Designing an antibody against a bacterial PC4-like domain

The binder covers a surface made of acidic strands and a neighbouring helix, with a hydrophobic patch between them. This surface belongs to a bacterial protein containing a transcriptional coactivator p15 (PC4) C-terminal domain, and the binder is an antibody Fv. All structures and binding verdicts here are computed, not measured.

Target: MAEFTFNIEEHLLTLSENDKGWTKELNRVSFNGAEAKWDIRTWSPDHTKMGKGITLTNEEFKTILDAFRK

Starting design: VH: QVQLQQSGAELAKPGASVNLSCKASGYTDDIYLIHWVKQRPGQGLEWIGYIFPELGSASYNQQFKDKATLTADKSSSTAYMQLSRLTYEDSSVYYCARISYSDEYSSDLLDVWGTGTTVTVSS VL: DVLMTQIPLSLPVSLGDQASISCRSSQNLQKGNGKSNLEWYLQKPGQSPKLLIYKVSNRFSGVPDRFSGSGSGTDFTLKISRVEAEDLGVYYCFQRFYPPKTFGSGTKLEIK

Backbone model:
């Protein structure tokens, strides 16, 4: 079993930044070499440490976008 | 069928700016990004950056941060690249290409490319 | 930036030959057991680039099975088992594992 890994494949938005330089971001992130998913999560300034977050499938993300498209 | 239609050739003088366009058709329901790529005559490919038209957010290769500005008009499905303070080194073909996240590939693939826009910088 | 070096820069072949193109990255493009976002593109004369291979070894739709990709870490290879006239052009590897995304230097596949 390989150790846990992640890779930020695309950065889409920075939602906020705190006093210590941690950001909350929307990215496409690959976990353990899997296909990337939409990921909303806090990150250390150098992006080496992950905070808490949530992933969305392409279908879930599209559902959110469709709710705002008219 | 997804297609990217790029604007026509540009002739400009050093120091000027040009605006290139990339109009997408067939994208009404897809989530996608538009990437921009430079190719000098007889040379290889350089990645410039991308724009996410739905959100208007862009990301740049550091080398092009002060050269290129990426924008989009969501209502017309058109992405734009402005090249500023042109020099002779900016004479190139510029391609747009898309990534789509809503198809069976589920991968960030540059699967559709425009035909390119030639920019010539000459005195 | 990740430097992507292709060898050879020019590869003259006869039709029917096997061809092999190497792409080396200046940084490891792999974490754990996952495959890297390492892709191969072909640009035929006068045309836009076309995707051939993604995630090192997967053929894109419509790409003939004479094309195969392999490799890991820093070393990647594209092979063409029997070159046809439609295969001529410039091949580029492309990494989108680390920002900024970078193309390889290109390998021109040409007759003789």
């Amino acid at each position: 079993m390989a150790e846990f890994t992640f890779n930020i494949e695309e950065h889409l938005l920075t939602l906020s930044e705190n006093d210590k330089g941690w950001t909350k971001e929307l990215n496409r992130v690959s976990f353990n070499g899997a296909e990337a998913k939409w990921d909303i999560r806090t990150w250390s300034p150098d992006h080496t440490k992950m905070g808490k977050g949530i992933t969305l499938t392409n279908e879930e993300f599209k559902t959110i976008l469709d709710a705002f498209r008219k | 069928q997804v297609q990217l239609q790029q604007s026509g050739a540009e002739l400009a003088k050093p120091g000027a700016s040009v605006n290139l366009s990339c109009k997408a058709s067939g994208y009404t329901d897809d989530i996608y990004l538009i990437h921009w790529v430079k190719q000098r005559p007889g040379q290889g490919l350089e990645w410039i950056g991308y724009i996410f038209p739905e959100l208007g957010s862009a990301s740049y290769n550091q080398q092009f941060k002060d050269k290129a500005t990426l924008t989009a008009d969501k209502s017309s499905s058109t992405a734009y690249m402005q090249l500023s303070r042109l020099t002779y080194e900016d004479s190139s073909v510029y391609y747009c290409a898309r990534i789509s996240y809503s198809d069976e590939y589920s991968s960030d693939l540059l699967d559709v490319w425009g035909t390119g826009t030639t920019v010539t910088v000459s005195s | 930036d990740v430097l992507m070096t292709q060898i050879p820069l020019s590869l003259p072949v006869s039709l029917g030959d096997q061809a092999s193109i190497s792409c080396r990255s200046s940084q490891n493009l792999q974490k754990g057991n996952g495959k890297s976002n390492l892709e191969w593109y072909l640009q035929k004369p006068g045309q836009s680039p076309k995707l051939l291979i993604y995630k090192v070894s997967n053929r894109f739709s419509g790409v003939p099975d004479r094309f195969s990709g392999s490799g890991s870490g820093t070393d990647f290879t594209l092979k063409i088992s029997r070159v046809e006239a439609e295969d001529l052009g410039v091949y580029y590897c492309f990494q989108r594992f680390y920002p900024p995304k970078t193309f390889g230097s290109g390998t021109k596949l040409e007759i003789k």

Numbering runs sequentially along each chain rather than following an antibody scheme. Binder residues are marked heavy or light, and unmarked residues are the target's. Each variant is made from, and compared with, the best so far, called the working design.

Variant 1. What does heavy I31K do? Heavy Ile31, in CDR-H1, nestles against the target's Trp38, Phe61, Lys62 and Leu65. Result: The variant is predicted to bind far worse, and no reliable pose emerges. Lysine probably brings charge into a greasy patch, close to another lysine.

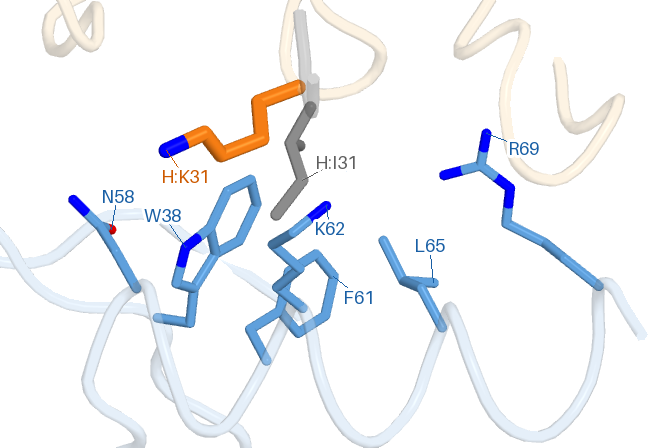
Heavy I31K near Trp38, Phe61, Lys62 and Leu65, with the old side chain gray, the new one orange and target residues blue. Each close-up shows one of several predicted models, with close polar atoms joined by dashes; the text goes by what most predictions agree on, which may be fewer bonds.

Variant 2. How do heavy F52G, heavy D108E and light G32S fare together? Heavy Phe52 (CDR-H2) rests on Leu12, Trp38 and Phe61. Heavy Asp108 (CDR-H3) pairs with Arg28 near the like-charged Glu9 and Glu10, and light Gly32 (CDR-L1) grazes Thr5. Result: The modelled interface deteriorates sharply, leaving the pose uncertain. Removing the ring from the hydrophobic patch is the likeliest cause, though no swap is isolated.

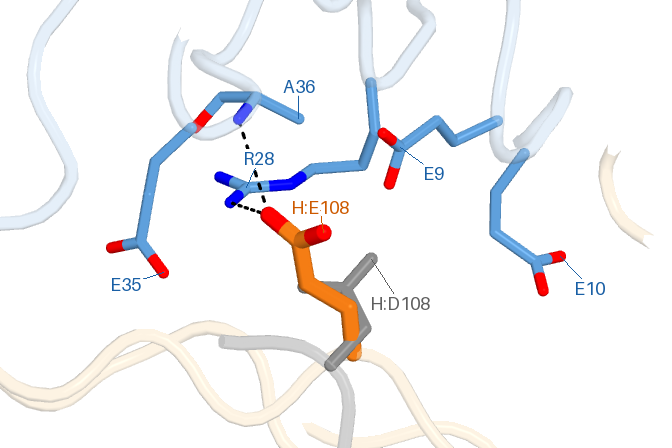
Heavy D108E with the target's Glu9, Glu10, Arg28 and Glu35.

Variant 3. What about heavy S57N, heavy I99L and light R96E? Heavy Ser57 hydrogen-bonds to Leu12's backbone, heavy Ile99 brushes Glu10, and light Arg96 (CDR-L3) forms a salt bridge with Glu9. Result: The set is expected to hurt. Heavy Asn57 keeps the bond and adds contact with Leu13, but the salt bridge disappears. Placing an acid near Glu9 plausibly contributes.

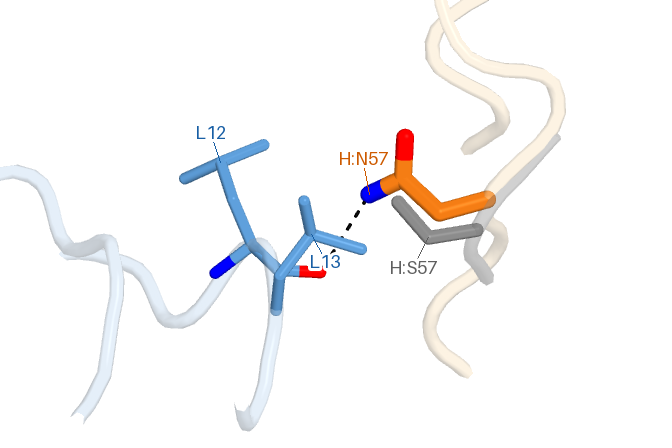
Heavy S57N with the target's Leu12 and Leu13.

Variant 4. What follows from heavy S107G and light N37L? Heavy Ser107 skims Glu35, while light Asn37 (CDR-L1) hydrogen-bonds to Glu9. Result: The pair is computed to be favorable and enters the working design. Light Leu37 lies against Glu9, and heavy Gly107 still skims Glu35. Covering the glutamate's carbon stem may help, as may a more flexible CDR-H3.

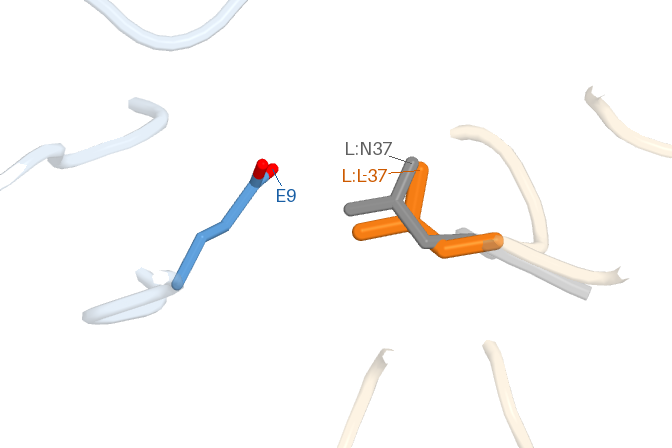
Light N37L with the target's Glu9.

Variant 5. How do heavy Y50N and light K101R compare? Heavy Tyr50 (CDR-H2) presses on Glu10 and hydrogen-bonds to it and to His11's backbone. Light Lys101 forms a salt bridge with Glu10. Result: This is expected to be a weaker binder. Both new residues still bond to Glu10, but the ring's packing and the His11 bond vanish, and heavy Phe52 leaves Trp38. Asparagine may be too small here.

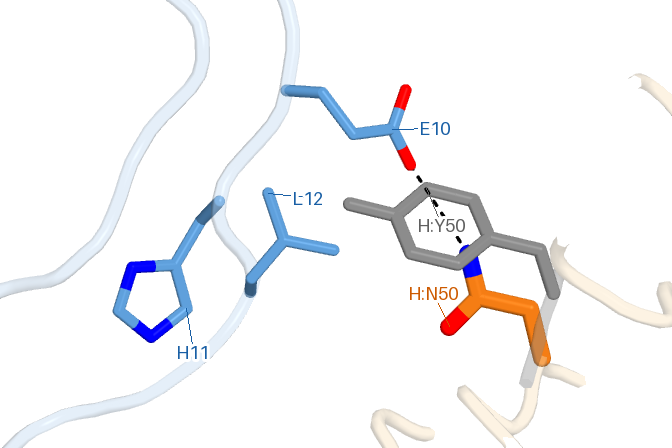
Heavy Y50N with the target's Glu10, His11 and Leu12.

Variant 6. What happens with heavy Y101N and light L37I? Heavy Tyr101 (CDR-H3) leans on Arg28 and Trp38, and light Leu37 on Glu9. Result: The pair is computed to be strongly unfavorable. Heavy Asn101 finds no lasting partner and light Ile37 hardly reaches Glu9. New polar links from CDR-H3 to Lys62 and Glu35 apparently cannot replace the lost packing.

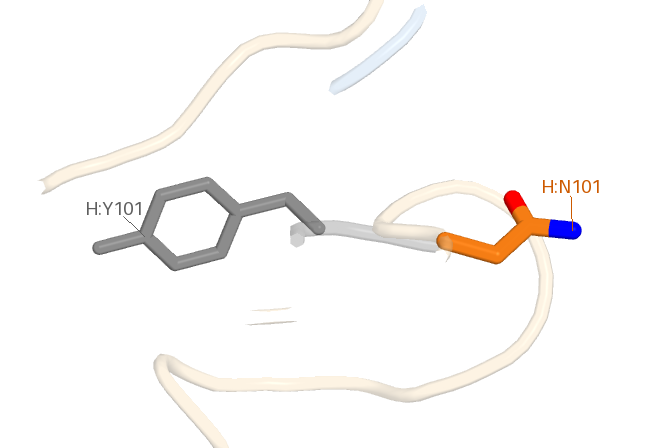
Heavy Y101N, with the old binder laid onto the new pose.

Variant 7. Does heavy E104S matter? Heavy Glu104, in CDR-H3, has no stable contact with the target. Result: The modelled interface improves, and the swap joins the working design. The serine makes no stable contact either, while heavy Tyr101 replaces heavy Tyr50 in hydrogen-bonding to Glu10. Shedding negative charge may suit this acidic surface.

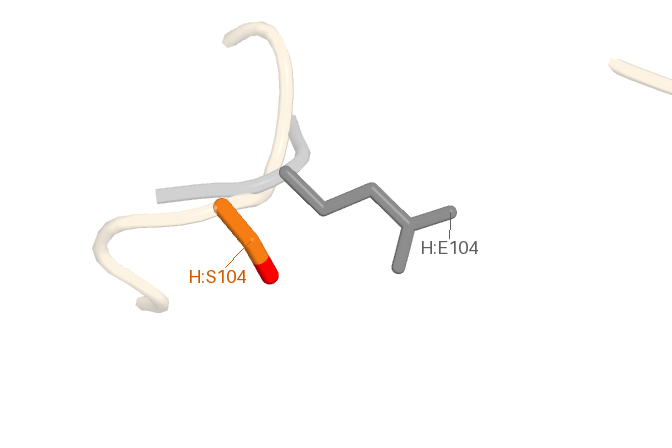
Close-up of heavy E104S.

Variant 8. What does light P99I change? Light Pro99, in CDR-L3, makes no lasting target contact. Result: The swap is expected to hurt. Isoleucine settles against Glu9 and Glu10, but light Arg96 loses its salt bridge to Glu9. The new packing may not repay that loss in this setting.

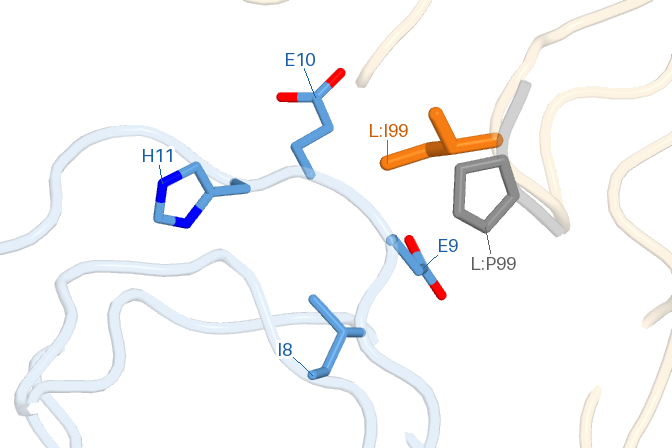
Light P99I with the target's Ile8, Glu9, Glu10 and His11.

Variant 9. What comes of heavy E54D with light Y98Q? Heavy Glu54 (CDR-H2) lies against Leu65 and pairs with Arg69, while light Tyr98 grazes Asn7. Result: The variant is predicted to bind worse. Aspartate retains both contacts, but the light chain loses packing with Thr5 and a hydrogen bond to Asn7. Either swap could be responsible.

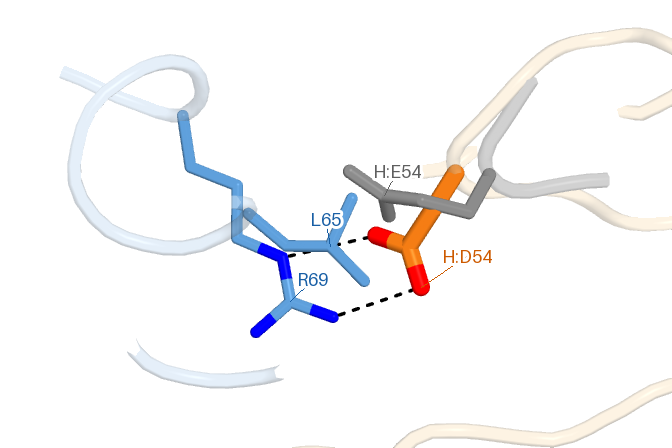
Heavy E54D with the target's Leu65 and Arg69.

Variant 10. How do light G32S and light K55N fare? Light Gly32 brushes Thr5, and light Lys55 (CDR-L2) forms a salt bridge with Glu35. Result: A much weaker binder is expected. Serine gains a hydrogen bond to Glu3, but the bridge goes, along with contacts at Thr5 and Asn7. Lost positive charge may matter, though light G32S has now appeared in two large predicted declines.

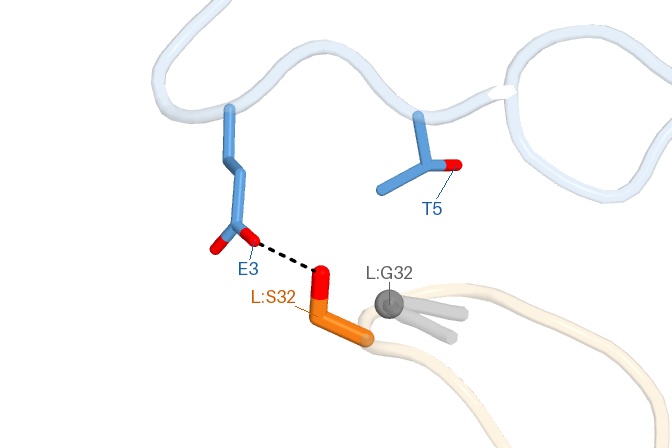
Light G32S with the target's Glu3 and Thr5.

Variant 11. What does heavy E54D do alone? Heavy Glu54 contacts Leu65 and Arg69. Result: It is computed to be unfavorable. Both contacts persist, yet hydrogen bonds from heavy Tyr101 to Glu10 and light Phe97 to Asn7 disappear. The shorter acid may reach Arg69 only by tugging the binder out of place.

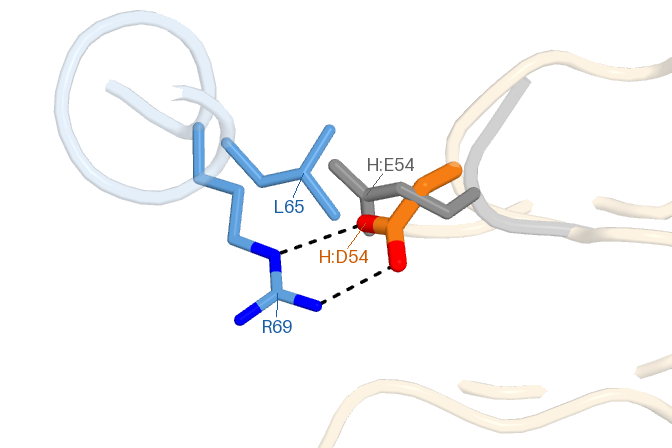
Heavy E54D alone, with the target's Leu65 and Arg69.

Variant 12. What about heavy Y101F, heavy L109G and light L37P? Heavy Tyr101 touches Arg28 and Trp38 and bonds to Glu10, heavy Leu109 has no stable partner, and light Leu37 covers Glu9. Result: Predicted binding is about the same, so the working design stands. Phenylalanine preserves the packing, while proline only grazes Glu9. The ring at heavy 101 seems to matter more than its hydroxyl.

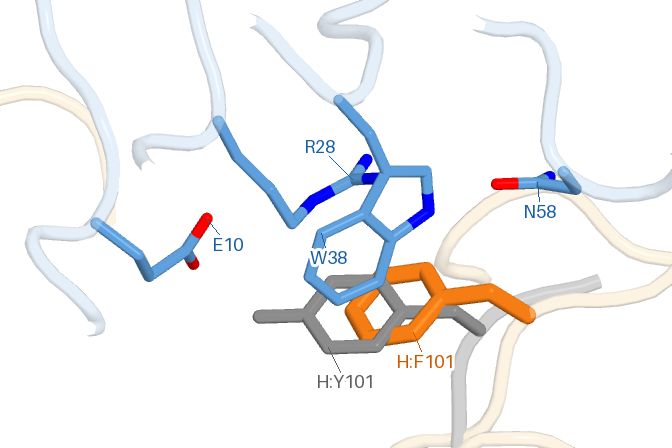
Heavy Y101F with the target's Glu10, Arg28, Trp38 and Asn58.

Variant 13. Does heavy T28S make a difference? Heavy Thr28, in CDR-H1, has no lasting target contact. Result: The modelled interface deteriorates. Serine has none either, although hydrogen bonds to Asn7, Glu9 and Glu10 are lost elsewhere. The local contacts offer no explanation.

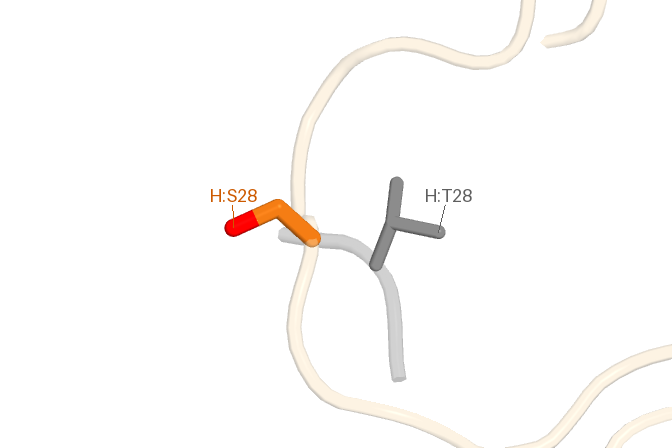
Heavy T28S, with the old binder laid onto the new pose.

Variant 14. What is the effect of heavy E54Q? Heavy Glu54 rests on Leu65, with its charge paired to Arg69. Result: The swap is expected to hurt badly. Glutamine only skims both residues, and bonds to Phe6, Glu9 and Glu10 also go. Since the two side chains are similar in size, the charge appears essential.

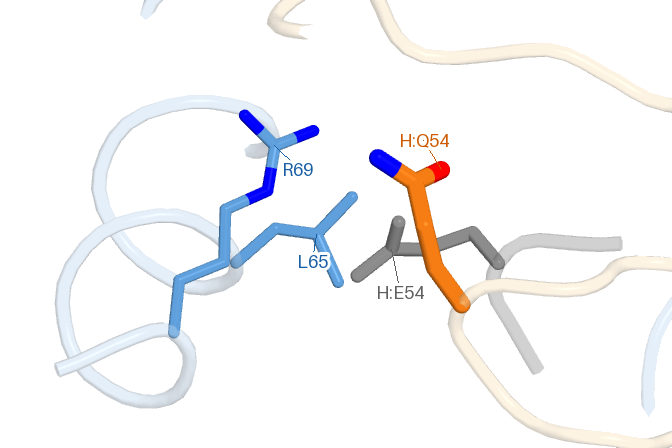
Heavy E54Q with the target's Leu65 and Arg69.

Variant 15. How do heavy Y50W, heavy F52K and heavy S102N combine? Heavy Tyr50 contacts Glu10 and His11's backbone, heavy Phe52 covers Leu12, Trp38 and Phe61, and heavy Ser102 brushes Asn58. Result: The variant is predicted to bind far worse, with no dependable pose. As in variant 2, losing heavy Phe52 is the main suspect, though tryptophan could also crowd the strand.

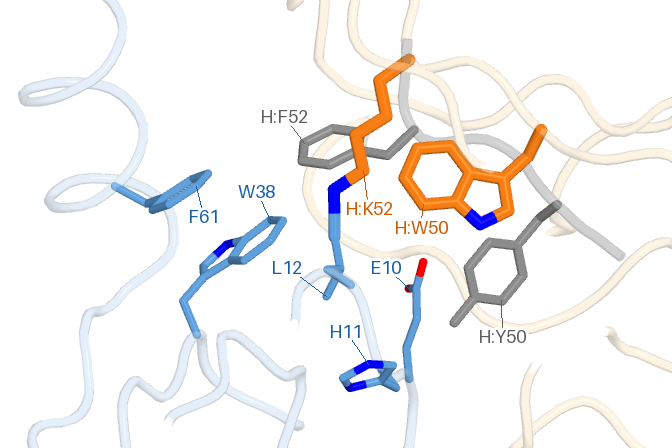
Heavy F52K and Y50W with the target's Glu10, His11, Leu12, Trp38 and Phe61.

Variant 16. What follows from heavy L110M, light P99I and light P100E? None of the original residues holds a steady contact with the target. Result: A stronger binder is expected, and all three enter the working design. Only light Ile99 engages the target, at Ile8 and Glu10, while heavy Ser59 gains a bond to His11's backbone. Light P99I was unfavorable alone and light Arg96 again loses its bridge, so the companion swaps may help by repositioning the isoleucine.

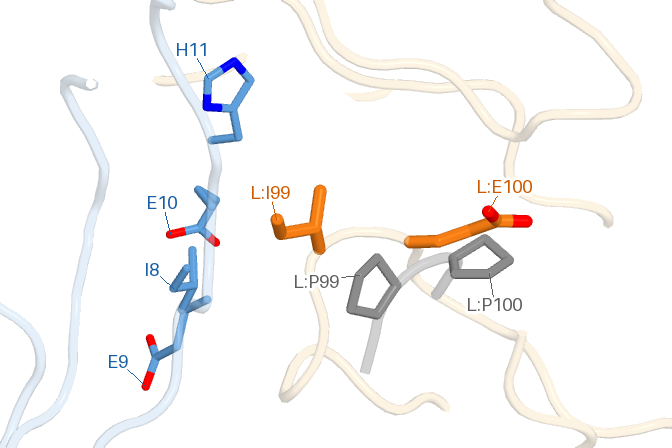
Light P99I and P100E with the target's Ile8, Glu9, Glu10 and His11.

Variant 17. What do heavy D30L, heavy S59A and light L37F do? Heavy Asp30 grazes Arg69, heavy Ser59 bonds to His11's backbone, and light Leu37 covers Glu9. Result: The set is computed to be unfavorable. Phenylalanine still covers Glu9, and heavy Leu30 merely brushes Lys62 and Arg69. Alanine cannot make the His11 bond, which may explain part of the decline.

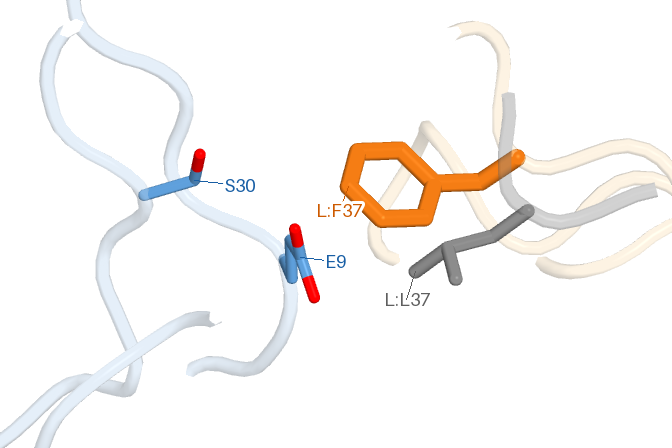
Light L37F with the target's Glu9 and Ser30.

Variant 18. How do light L37V and light F97I fare? Light Leu37 lies on Glu9, while light Phe97 rests against Asn7 and bonds to it through its own backbone. Result: Predicted binding is essentially unchanged, and the working design stays. The pose shifts, with both new residues on Glu9 and light Ile97 bonding backbone to backbone with His11. New contacts at Leu12 seem to offset those lost at Glu10.

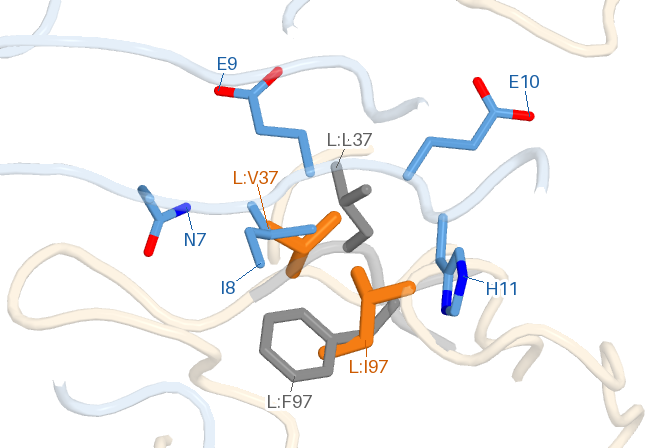
Light F97I and L37V with the target's Asn7 through His11, the old binder laid onto the new pose.

The best design overall is variant 16, carrying heavy E104S, S107G and L110M and light N37L, P99I and P100E. It is predicted to bind far better than the start, and its interface is modelled with confidence.

Final design: VH: QVQLQQSGAELAKPGASVNLSCKASGYTDDIYLIHWVKQRPGQGLEWIGYIFPELGSASYNQQFKDKATLTADKSSSTAYMQLSRLTYEDSSVYYCARISYSDSYSGDLMDVWGTGTTVTVSS VL: DVLMTQIPLSLPVSLGDQASISCRSSQNLQKGNGKSLLEWYLQKPGQSPKLLIYKVSNRFSGVPDRFSGSGSGTDFTLKISRVEAEDLGVYYCFQRFYIEKTFGSGTKLEIK

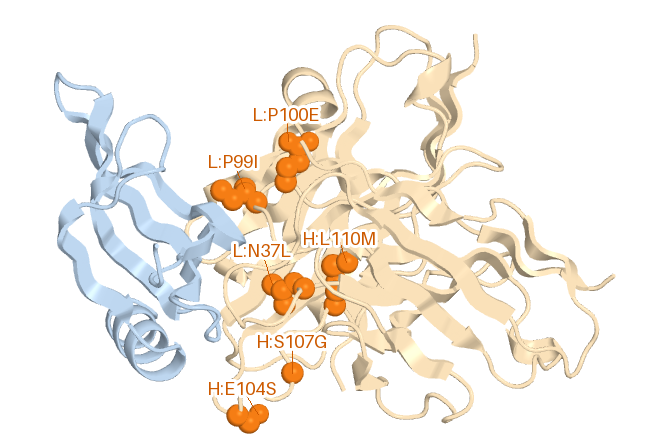
The final complex, with the target pale blue, the binder pale orange and side chains that differ from the start as orange spheres.

The predictions favor a nonpolar core over the target's Leu12, Trp38, Phe61 and Leu65: isoleucine at heavy 31, phenylalanine at heavy 52, and an aromatic ring at heavy 101 reaching Arg28. Beside the helix, they favor glutamate at heavy 54, whose length and charge both appear to suit Arg69.

Along the strand, the favored arrangement has heavy Tyr50, Ser57 and Ser59 bonding to the backbone of His11 and Leu12. Light Lys101 and Lys55 pair with Glu10 and Glu35. Light Leu37 and Ile99 add nonpolar cover, though these gains come only in combination with other swaps, and light 37 seems to tolerate several shapes.

The models argue against putting charge in the core, removing its rings, shortening or neutralizing heavy Glu54, and keeping the unpaired acid at heavy 104. Even positions that make no contact can shift predicted binding, so each swap is best judged alongside its neighbours.